The target is an FHA domain-containing protein from Myxococcus.

Target sequence: MSQIAVHIEDTRTGQVETRYVDNLEARCSRETGIVIGSAEDCDIVLTSPDVCAHHARWYPGGYHRFVLLLDEDAVIHNSRGDPYRGGETLRVDHRPFQIGPFIISI

Starting antibody Fv, numbered sequentially along its heavy (H:) and light (L:) chains: VH: EVQLVQSGPEVKKPGASIKVSCRASGYTFTSHIITWVRQAPGQGLEWMGWIYPSDGETNSAQKFQGRVTMTTDTSTSTAYMEVRSLRSDDTAVYYCARFGSGKGGGPARSYWGQGTLVTVSS VL: DIVMTQSPLSLPVTLGQPASISCRSSRGPPNPFGPRLLNWFQQRPGQSPRRLIHNLELRDSGVPDRFSGSGSRTDFTLKISRVEAEDVGVYYCMQAVDGTRTFGQGTKVEIK

Co-folded model of the target and the binder:
């Protein structure tokens, strides 16, 4: 069994937690990916008023890691602080990205 | 209850401008993008652009760039869309809409204004 | 800009029968693993549009479960499992790509 460690820093507190996602390559299909948002049915649940219920779908496989913004109102910042908004696709590669107060990395 | 209420119908001559208002209520105005869509008589829907009220960022379809200005007034929770240099093929019903569920969540639902008919004729 | 092509443009249907509407994107998704910001809208005669489906397959609140969305890459489908009289109207797909949005031309559904 293979897992990927996902690091989540809450910039409000400085707290970092690690969450594990199983079988990452099976989740890189066009229909699966890792769902991030404030709703309890997300694969990664981030609780903040700045996070949409279903905020993003992350495809962390291979070198071409992508984040698809799922809500019209969603915002994600890349590692340089550039904003991406709903209806855009963000190529993150091996760098962290930010959703609301949360910095997400591997 | 979320509502988007638009200004009334207008008749304009070619070369004039039109500014359509869209007054929002029932939600946090700055948390949601406002989208503008038009529909010419007997035709389909056409996306014009969107505005994010919190910072005024906009994007618009290429065909409207240079002719369309979208603004908001957060003190009155009102979005505005202005089309300049009107032509007869700008005759349409203009809609404002909110598609996103917003930060902090909410029901997945679109909300549309009632539409504003703009007629451009000599 | 992306072009969204719907077929058919006119769809006469029989009450109680299934109906299917296709939508094709002129360009593949920026993410080769699947586009998700594909929406379906319904406009009944004389009314403002209403979203039915968002994110490819997710029904909006209050939308009957006889409506379903599916698709992959550039080909998308809206299905109505059993057409009812209230389903008369024009249906539009819309894809959000690269900060813009593009509607298809619409499919007029009417009872034969």
């Amino acid at each position: 069994m293979s897992q990927i460690a996902v690091h989540i820093e809450d910039t409000r507190t400085g707290q970092v937690e690690t969450r594990y996602v199983d079988n990452l390559e099976a989740r890189c299909s066009r229909e699966t990916g890792i769902v991030i948002g404030s709703a309890e049915d997300c694969d990664i649940v981030l609780t903040s008023p700045d996070v949409c219920a279903h905020h993003a779908r992350w495809y962390p496989g291979g070198y071409h890691r992508f984040v698809l913004l799922l809500d019209e109102d969603a915002v994600i910042h890349n590692s340089r602080g550039d904003p991406y908004r709903g209806g855009e696709t963000l190529r993150v590669d091996h760098r962290p990205f930010q959703i609301g107060p949360f910095i997400i990395s591997i | 209850e979320v509502q988007l209420v638009q200004s009334g119908p207008e008749v304009k001559k070619p070369g004039a401008s039109i500014k359509v208002s869209c007054r929002a209520s029932g939600y946090t105005f700055t948390s949601h993008i406002i989208t503008w869509v038009r529909q010419a008589p007997g035709q389909g829907l056409e996306w014009m652009g969107w505005i994010y009220p919190s910072d005024g960022e906009t994007n618009s379809a290429q065909k409207f760039q240079g002719r369309v200005t979208m603004t908001t007034d957060t003190s009155t929770s009102t979005a505005y869309m202005e089309v300049r240099s009107l032509r007869s093929d700008d005759t349409a019903v203009y809609y404002c809409a909110r598609f996103g569920s917003g930060k902090g969540g909410g029901p997945a639902r679109s909300y549309w204004g009632q539409g504003t008919l703009v007629t451009v004729s000599s | 800009d992306i072009v969204m092509t719907q077929s058919p443009l006119s769809l006469p249907v029989t009450l109680g029968q299934p109906a299917s509407i296709s939508c094709r994107s002129s360009r593949g998704p920026p993410n080769p693993f699947g586009p998700r910001l594909l929406n379906w809208f319904q406009q009944r005669p004389g009314q403002s549009p209403r979203r039915l489906i968002h994110n490819l397959e997710l029904r909006d609140s209050g939308v009957p479960d006889r409506f379903s969305g599916s698709g992959s890459r550039t080909d998308f489908t809206l299905k109505i499992s059993r057409v009812e009289a209230e389903d008369v109207g024009v249906y539009y797909c819309m894809q959000a790509v690269d900060g813009t949005r593009t509607f298809g031309q619409g499919t007029k559904v009417e009872i034969k």

All structures and changes in binding described here are computational predictions, not laboratory measurements.

## Variant 1: L:V97->I

L:V97->I adds a methyl group to a CDR-L3 residue that only grazes target G87. Predicted binding is weaker than for the starting design, which remains the running best. The isoleucine finds no stable partner. Other light-chain residues gain contacts with target H54 and R57, but H:W50 and H:E57 stop packing against target R85, so the cost may come from a shift across the interface.

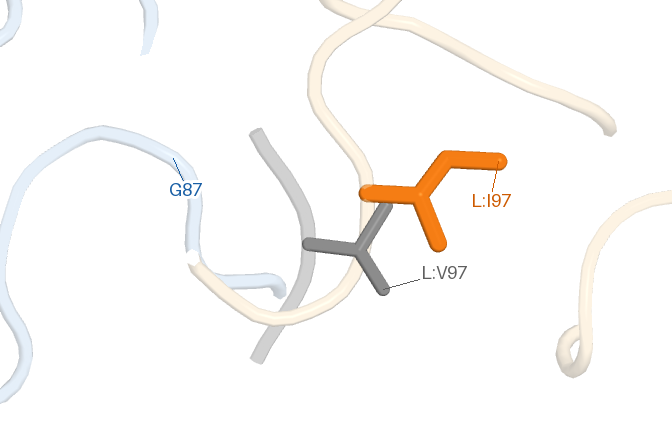
L:V97->I near target G87, with the old side chain in gray, the new one in orange and the target in blue. In every panel, a dashed line is a polar contact in that particular model; the description keeps to bonds found in a majority of the models.

## Variant 2: H:T35->D/L:D98->S

H:T35->D/L:D98->S changes a CDR-H1 threonine that brushes target E72 and a CDR-L3 aspartate that brushes target G87 and E88. The pair is predicted to weaken binding greatly and is dropped. The variant cannot be placed reliably on the target, so its contacts are unknown. Repulsion between H:D35 and target E72 is plausible, but neither substitution is tested alone.

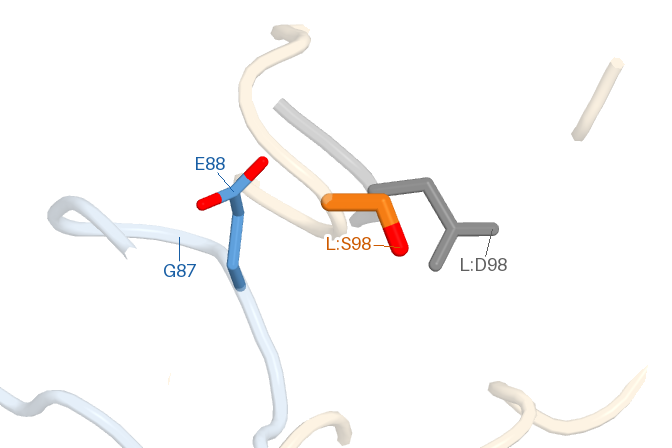
L:D98->S near target G87 and E88, with the variant superimposed on the earlier design's pose.

## Variant 3: L:F33->W

L:F33->W enlarges a CDR-L1 ring that rests against target R30, Y59 and F66. Predicted binding is about the same, and phenylalanine stays. Tryptophan keeps Y59 and F66 but not R30, while L:P32 loses target F66 and L:L58 gains target H54. The larger ring seems to redistribute packing without improving it.

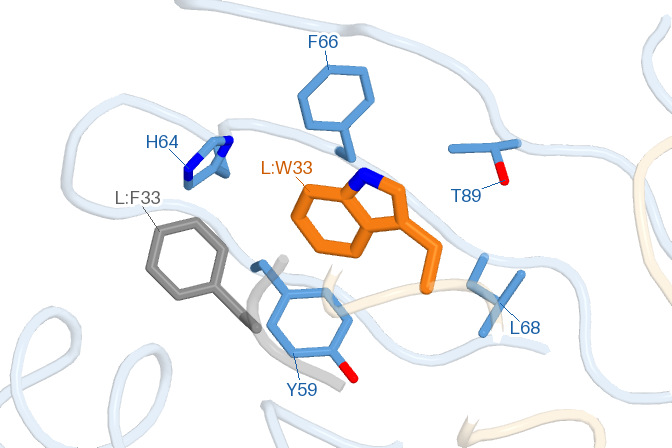
L:F33->W near target Y59, F66 and L68, with the old binder superimposed on the new pose.

## Variant 4: H:I33->K/L:L58->F

H:I33->K/L:L58->F alters a CDR-H1 residue whose backbone hydrogen-bonds to target D73 and a CDR-L2 residue with no consistent contact. Predicted binding is stronger, and this variant becomes the running best.

H:K33 keeps the backbone bond and adds a salt bridge to target E72, while L:F58 lies against target V35 and H54. Nearby, L:H54 gains a hydrogen bond to target H54 and L:E57 a salt bridge to target R57, although H:W50 loses target R85. Both charge pairing and aromatic packing could contribute, and their shares cannot be separated.

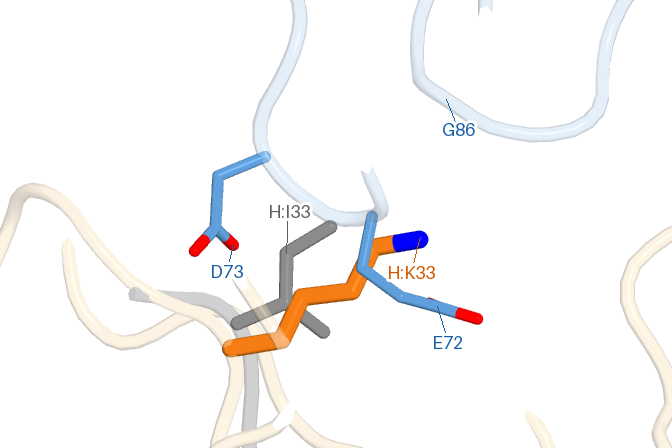
H:I33->K beside target E72, D73 and G86.

## Variant 5: H:Y52->H/L:F58->L

H:Y52->H/L:F58->L replaces the CDR-H2 tyrosine lying against target R85 and reverts the phenylalanine on target V35 and H54. Together they are predicted to weaken binding, and neither is kept. The histidine makes no lasting contact, and H:D55 loses its salt bridge to target R85. The leucine reaches target H54 but not V35. New packing by L:R36 and L:H54 apparently does not compensate, though either substitution could be responsible.

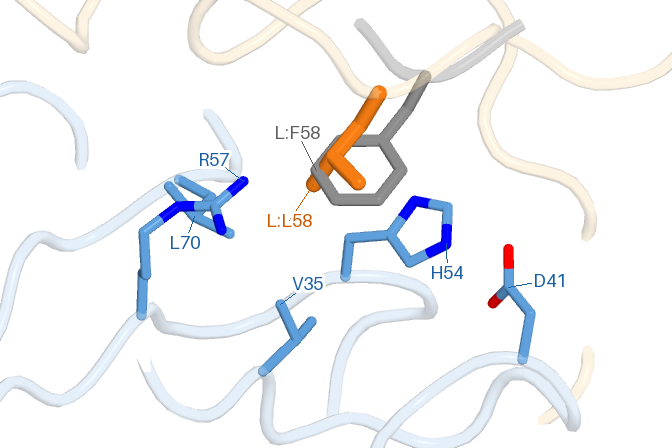
L:F58->L near target V35, H54 and R57.

## Variant 6: H:S101->N

H:S101->N lengthens a CDR-H3 residue that hydrogen-bonds to target D71 through both backbone and side chain. Predicted binding hardly changes, so serine is retained. Asparagine preserves only the backbone bond, which suggests that the hydroxyl's bond adds little.

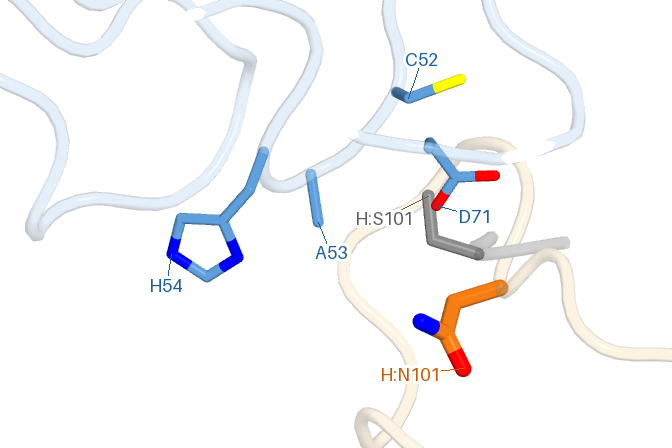
H:S101->N near target A53, H54 and D71.

## Variant 7: L:R36->K

L:R36->K conserves the charge of a CDR-L1 residue that has no persistent contact in the running best. There is no appreciable change in predicted binding, and arginine stays. Lysine touches target E31, R57 and L68 and hydrogen-bonds to the E31 backbone. Holding a positive charge beside target R57 may offset these gains.

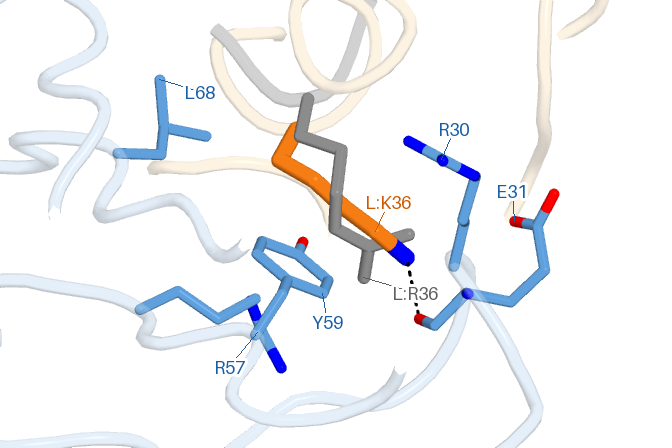
L:R36->K among target E31, R57, Y59 and L68.

## Variant 8: H:K103->Y

H:K103->Y replaces a CDR-H3 lysine that lies along target C52 and D73 and hydrogen-bonds to the D73 backbone. Predicted binding stays level, and the running best is unchanged. Tyrosine keeps the hydrogen bond but moves its packing to target D50, apparently an even trade.

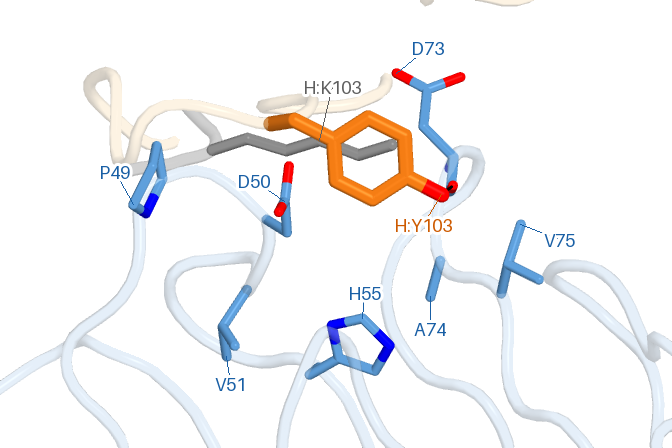
H:K103->Y near target D50, V51 and D73.

## Variant 9: H:K103->L

H:K103->L puts a nonpolar side chain in place of the same lysine on target C52 and D73. Predicted binding is again similar, and lysine remains. Leucine touches target D50 and makes no hydrogen bond to D73. With three such different residues faring alike, this position probably depends on neither the charge nor that bond.

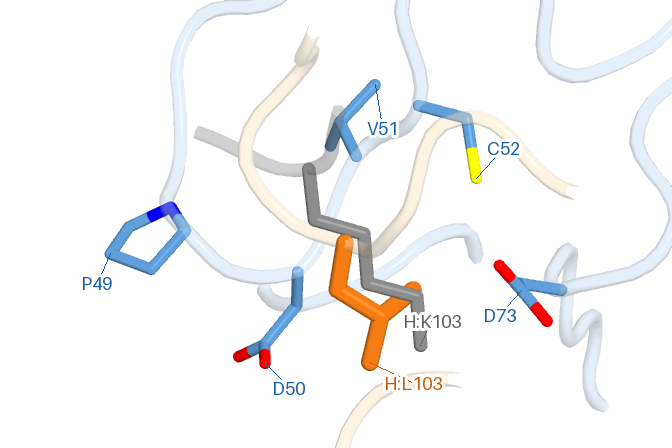
H:K103->L near target D50, C52 and D73.

## Variant 10: H:A108->Y/L:L37->V

H:A108->Y/L:L37->V enlarges a CDR-H3 residue with no regular contact and shortens a CDR-L1 leucine that meets target L68, L70 and G87. The pair leaves predicted binding about the same and is not carried forward. H:Y108 contacts target A53 and D71, hydrogen-bonding to the latter, and L:N31 reaches target F66. However, L:V37 loses target G87, and L:N55 loses its hydrogen bond to the target L70 backbone. Gains and losses may cancel.

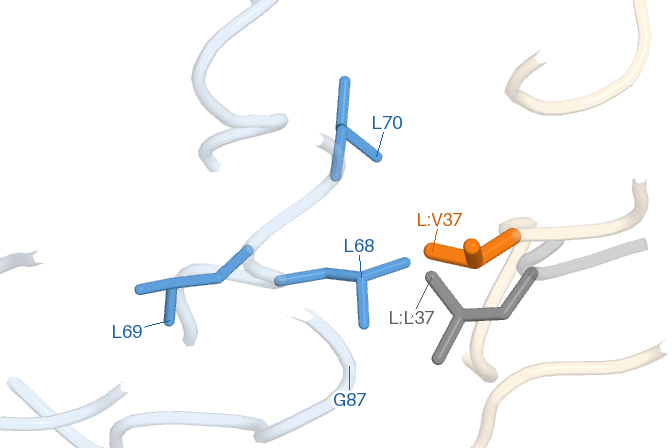
L:L37->V beside target L68, L70 and G87.

## Variant 11: L:F33->W

L:F33->W returns in a background where the phenylalanine contacts target Y59, F66, L68 and T89. Predicted binding is essentially unchanged, so phenylalanine is kept. Tryptophan engages only Y59 and F66. Both rings hold this aromatic pair in both backgrounds, which may explain why they fare alike.

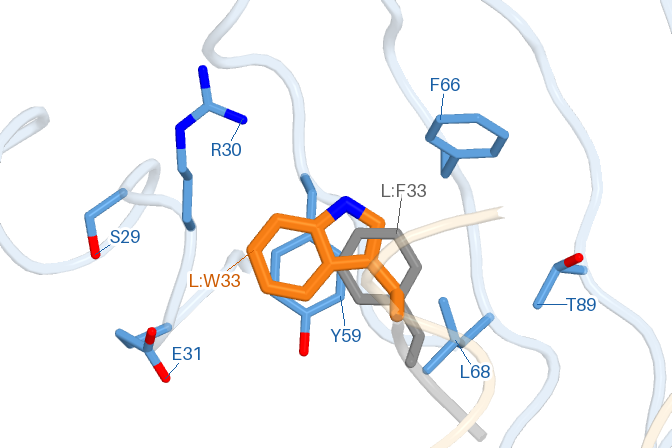
L:F33->W among target Y59, F66, L68 and T89.

## Variant 12: L:A96->R

L:A96->R places a long, positive side chain at a CDR-L3 position with no sustained target contact. It is predicted to strengthen binding greatly and gives the new running best. Arginine lies against target E72, forms a salt bridge with it and hydrogen-bonds to the target L70 backbone. Its reach and multiple hydrogen-bond donors likely let it serve both acid and carbonyl, outweighing a lost backbone bond between H:G104 and target P49.

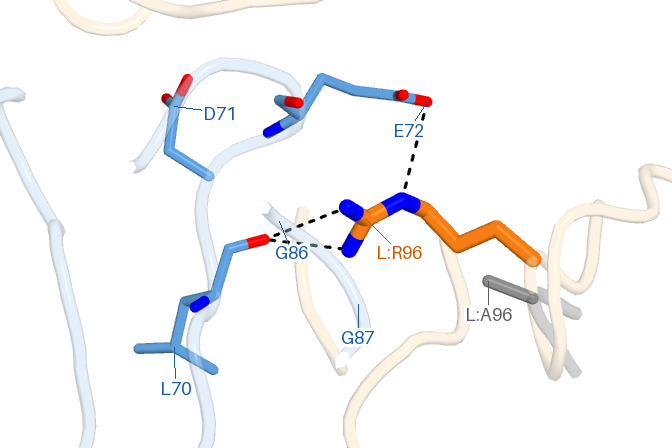
L:A96->R beside target L70, D71 and E72.

## Variant 13: H:S31->T

H:S31->T adds a methyl group to a CDR-H1 residue in marginal contact with target D73. Predicted binding is stronger, and the substitution joins the running best. Threonine's contact with D73 is just as marginal, so the contacts do not explain the gain.

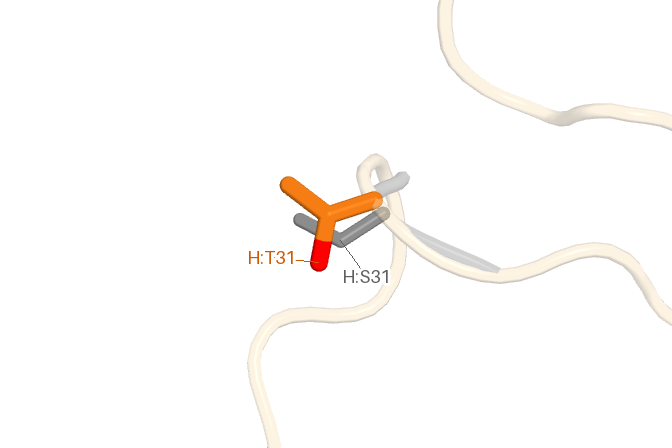
H:S31->T, with no target residue near enough to be drawn.

## Variant 14: L:L37->Y

L:L37->Y introduces an aromatic ring where leucine sits against target L68 and G87. This is predicted to weaken binding, and leucine stays. Tyrosine keeps L68, loses G87 and hydrogen-bonds to the backbones of target L69 and E88, while L:R36 gains packing with target E31. Since valine is tolerated in variant 10, albeit with a second substitution, tyrosine's bulk or polarity may cost more than its hydrogen bonds return.

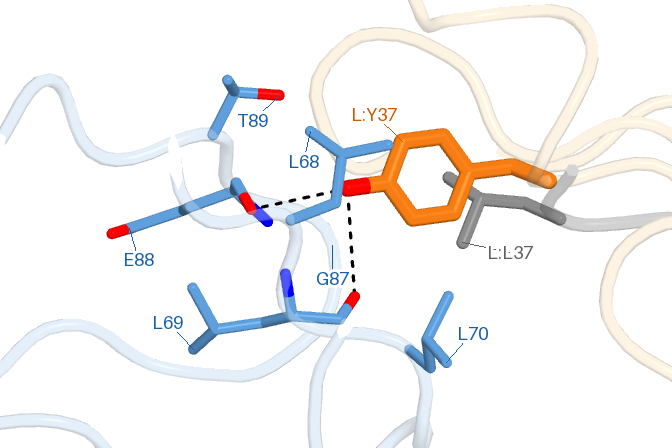
L:L37->Y near target L68, L69, G87 and E88.

## Variant 15: H:A108->S

H:A108->S adds a hydroxyl to the CDR-H3 alanine, which now just reaches target A53. Predicted binding holds steady, and the substitution is left out. Serine only skims target A53 and H54, probably too lightly to matter, and a new bond from the H:G105 backbone to target S38 brings no evident benefit.

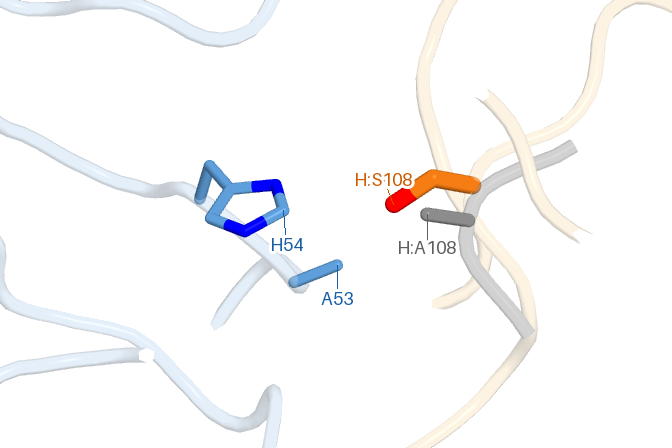
H:A108->S near target A53 and H54.

## Variant 16: H:G105->D

H:G105->D puts an acid in place of a CDR-H3 glycine that grazes target S38. Predicted binding is much the same, and glycine is retained. Aspartate makes only faint contact with target T47, while the H:G104 backbone bonds to target S38 and L:L37 regains target L70. The position seems peripheral enough to tolerate the charge.

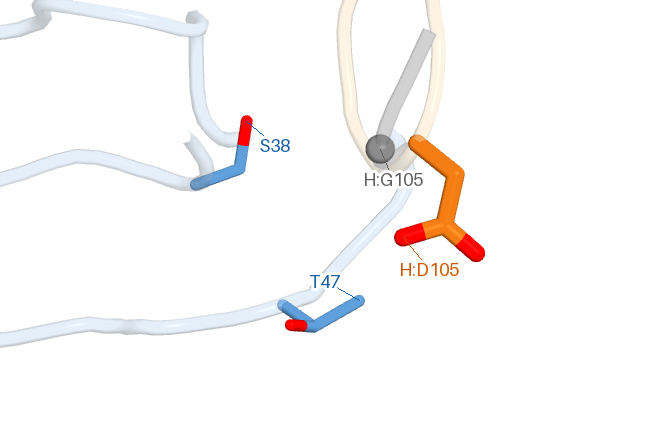
H:G105->D near target S38 and T47.

## The final design

The overall best is variant 13, which carries H:S31->T/H:I33->K/L:L58->F/L:A96->R. Its predicted binding is far stronger than that of the starting design, and its interface is modelled with confidence.

Final sequence: VH: EVQLVQSGPEVKKPGASIKVSCRASGYTFTTHKITWVRQAPGQGLEWMGWIYPSDGETNSAQKFQGRVTMTTDTSTSTAYMEVRSLRSDDTAVYYCARFGSGKGGGPARSYWGQGTLVTVSS VL: DIVMTQSPLSLPVTLGQPASISCRSSRGPPNPFGPRLLNWFQQRPGQSPRRLIHNLEFRDSGVPDRFSGSGSRTDFTLKISRVEAEDVGVYYCMQRVDGTRTFGQGTKVEIK

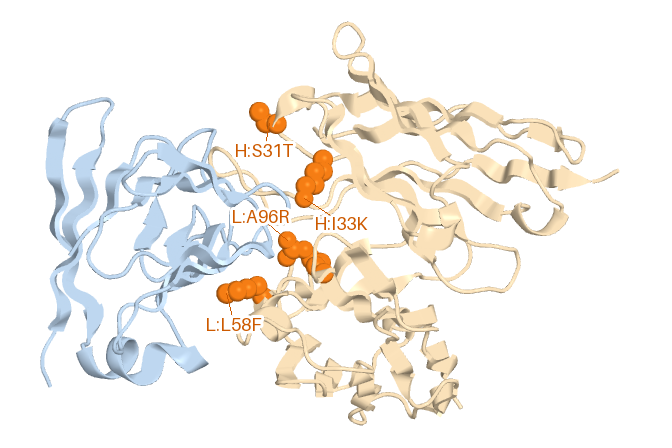
The final complex, with the target in pale blue, the binder in pale orange and the side chains that differ from the start as orange spheres.

## What the predictions favor

The predictions chiefly favor long, positive side chains around target E72, which forms salt bridges with H:K33, L:R96 and L:R101. Of these, only L:R96 is tested alone. Target D71 and D73 take hydrogen bonds from the binder's backbone, and threonine is preferred to serine at H:31 for reasons that remain unclear.

Elsewhere, the favored design pairs rings with acids. H:Y52, H:D55 and H:E57 meet target R85, while L:F58 covers target V35 and H54 as L:E57 pairs with target R57. Either phenylalanine or tryptophan at L:33 suits target Y59 and F66, and a modest aliphatic residue at L:37 suits target L68. H:101, H:103, H:105, H:108 and L:36 tolerate the substitutions tried, without benefit.

The predictions argue against tyrosine at L:37, isoleucine at L:97 and replacing H:Y52 and L:F58 together. They most strongly disfavor H:T35->D/L:D98->S, which includes a new acid near target E72.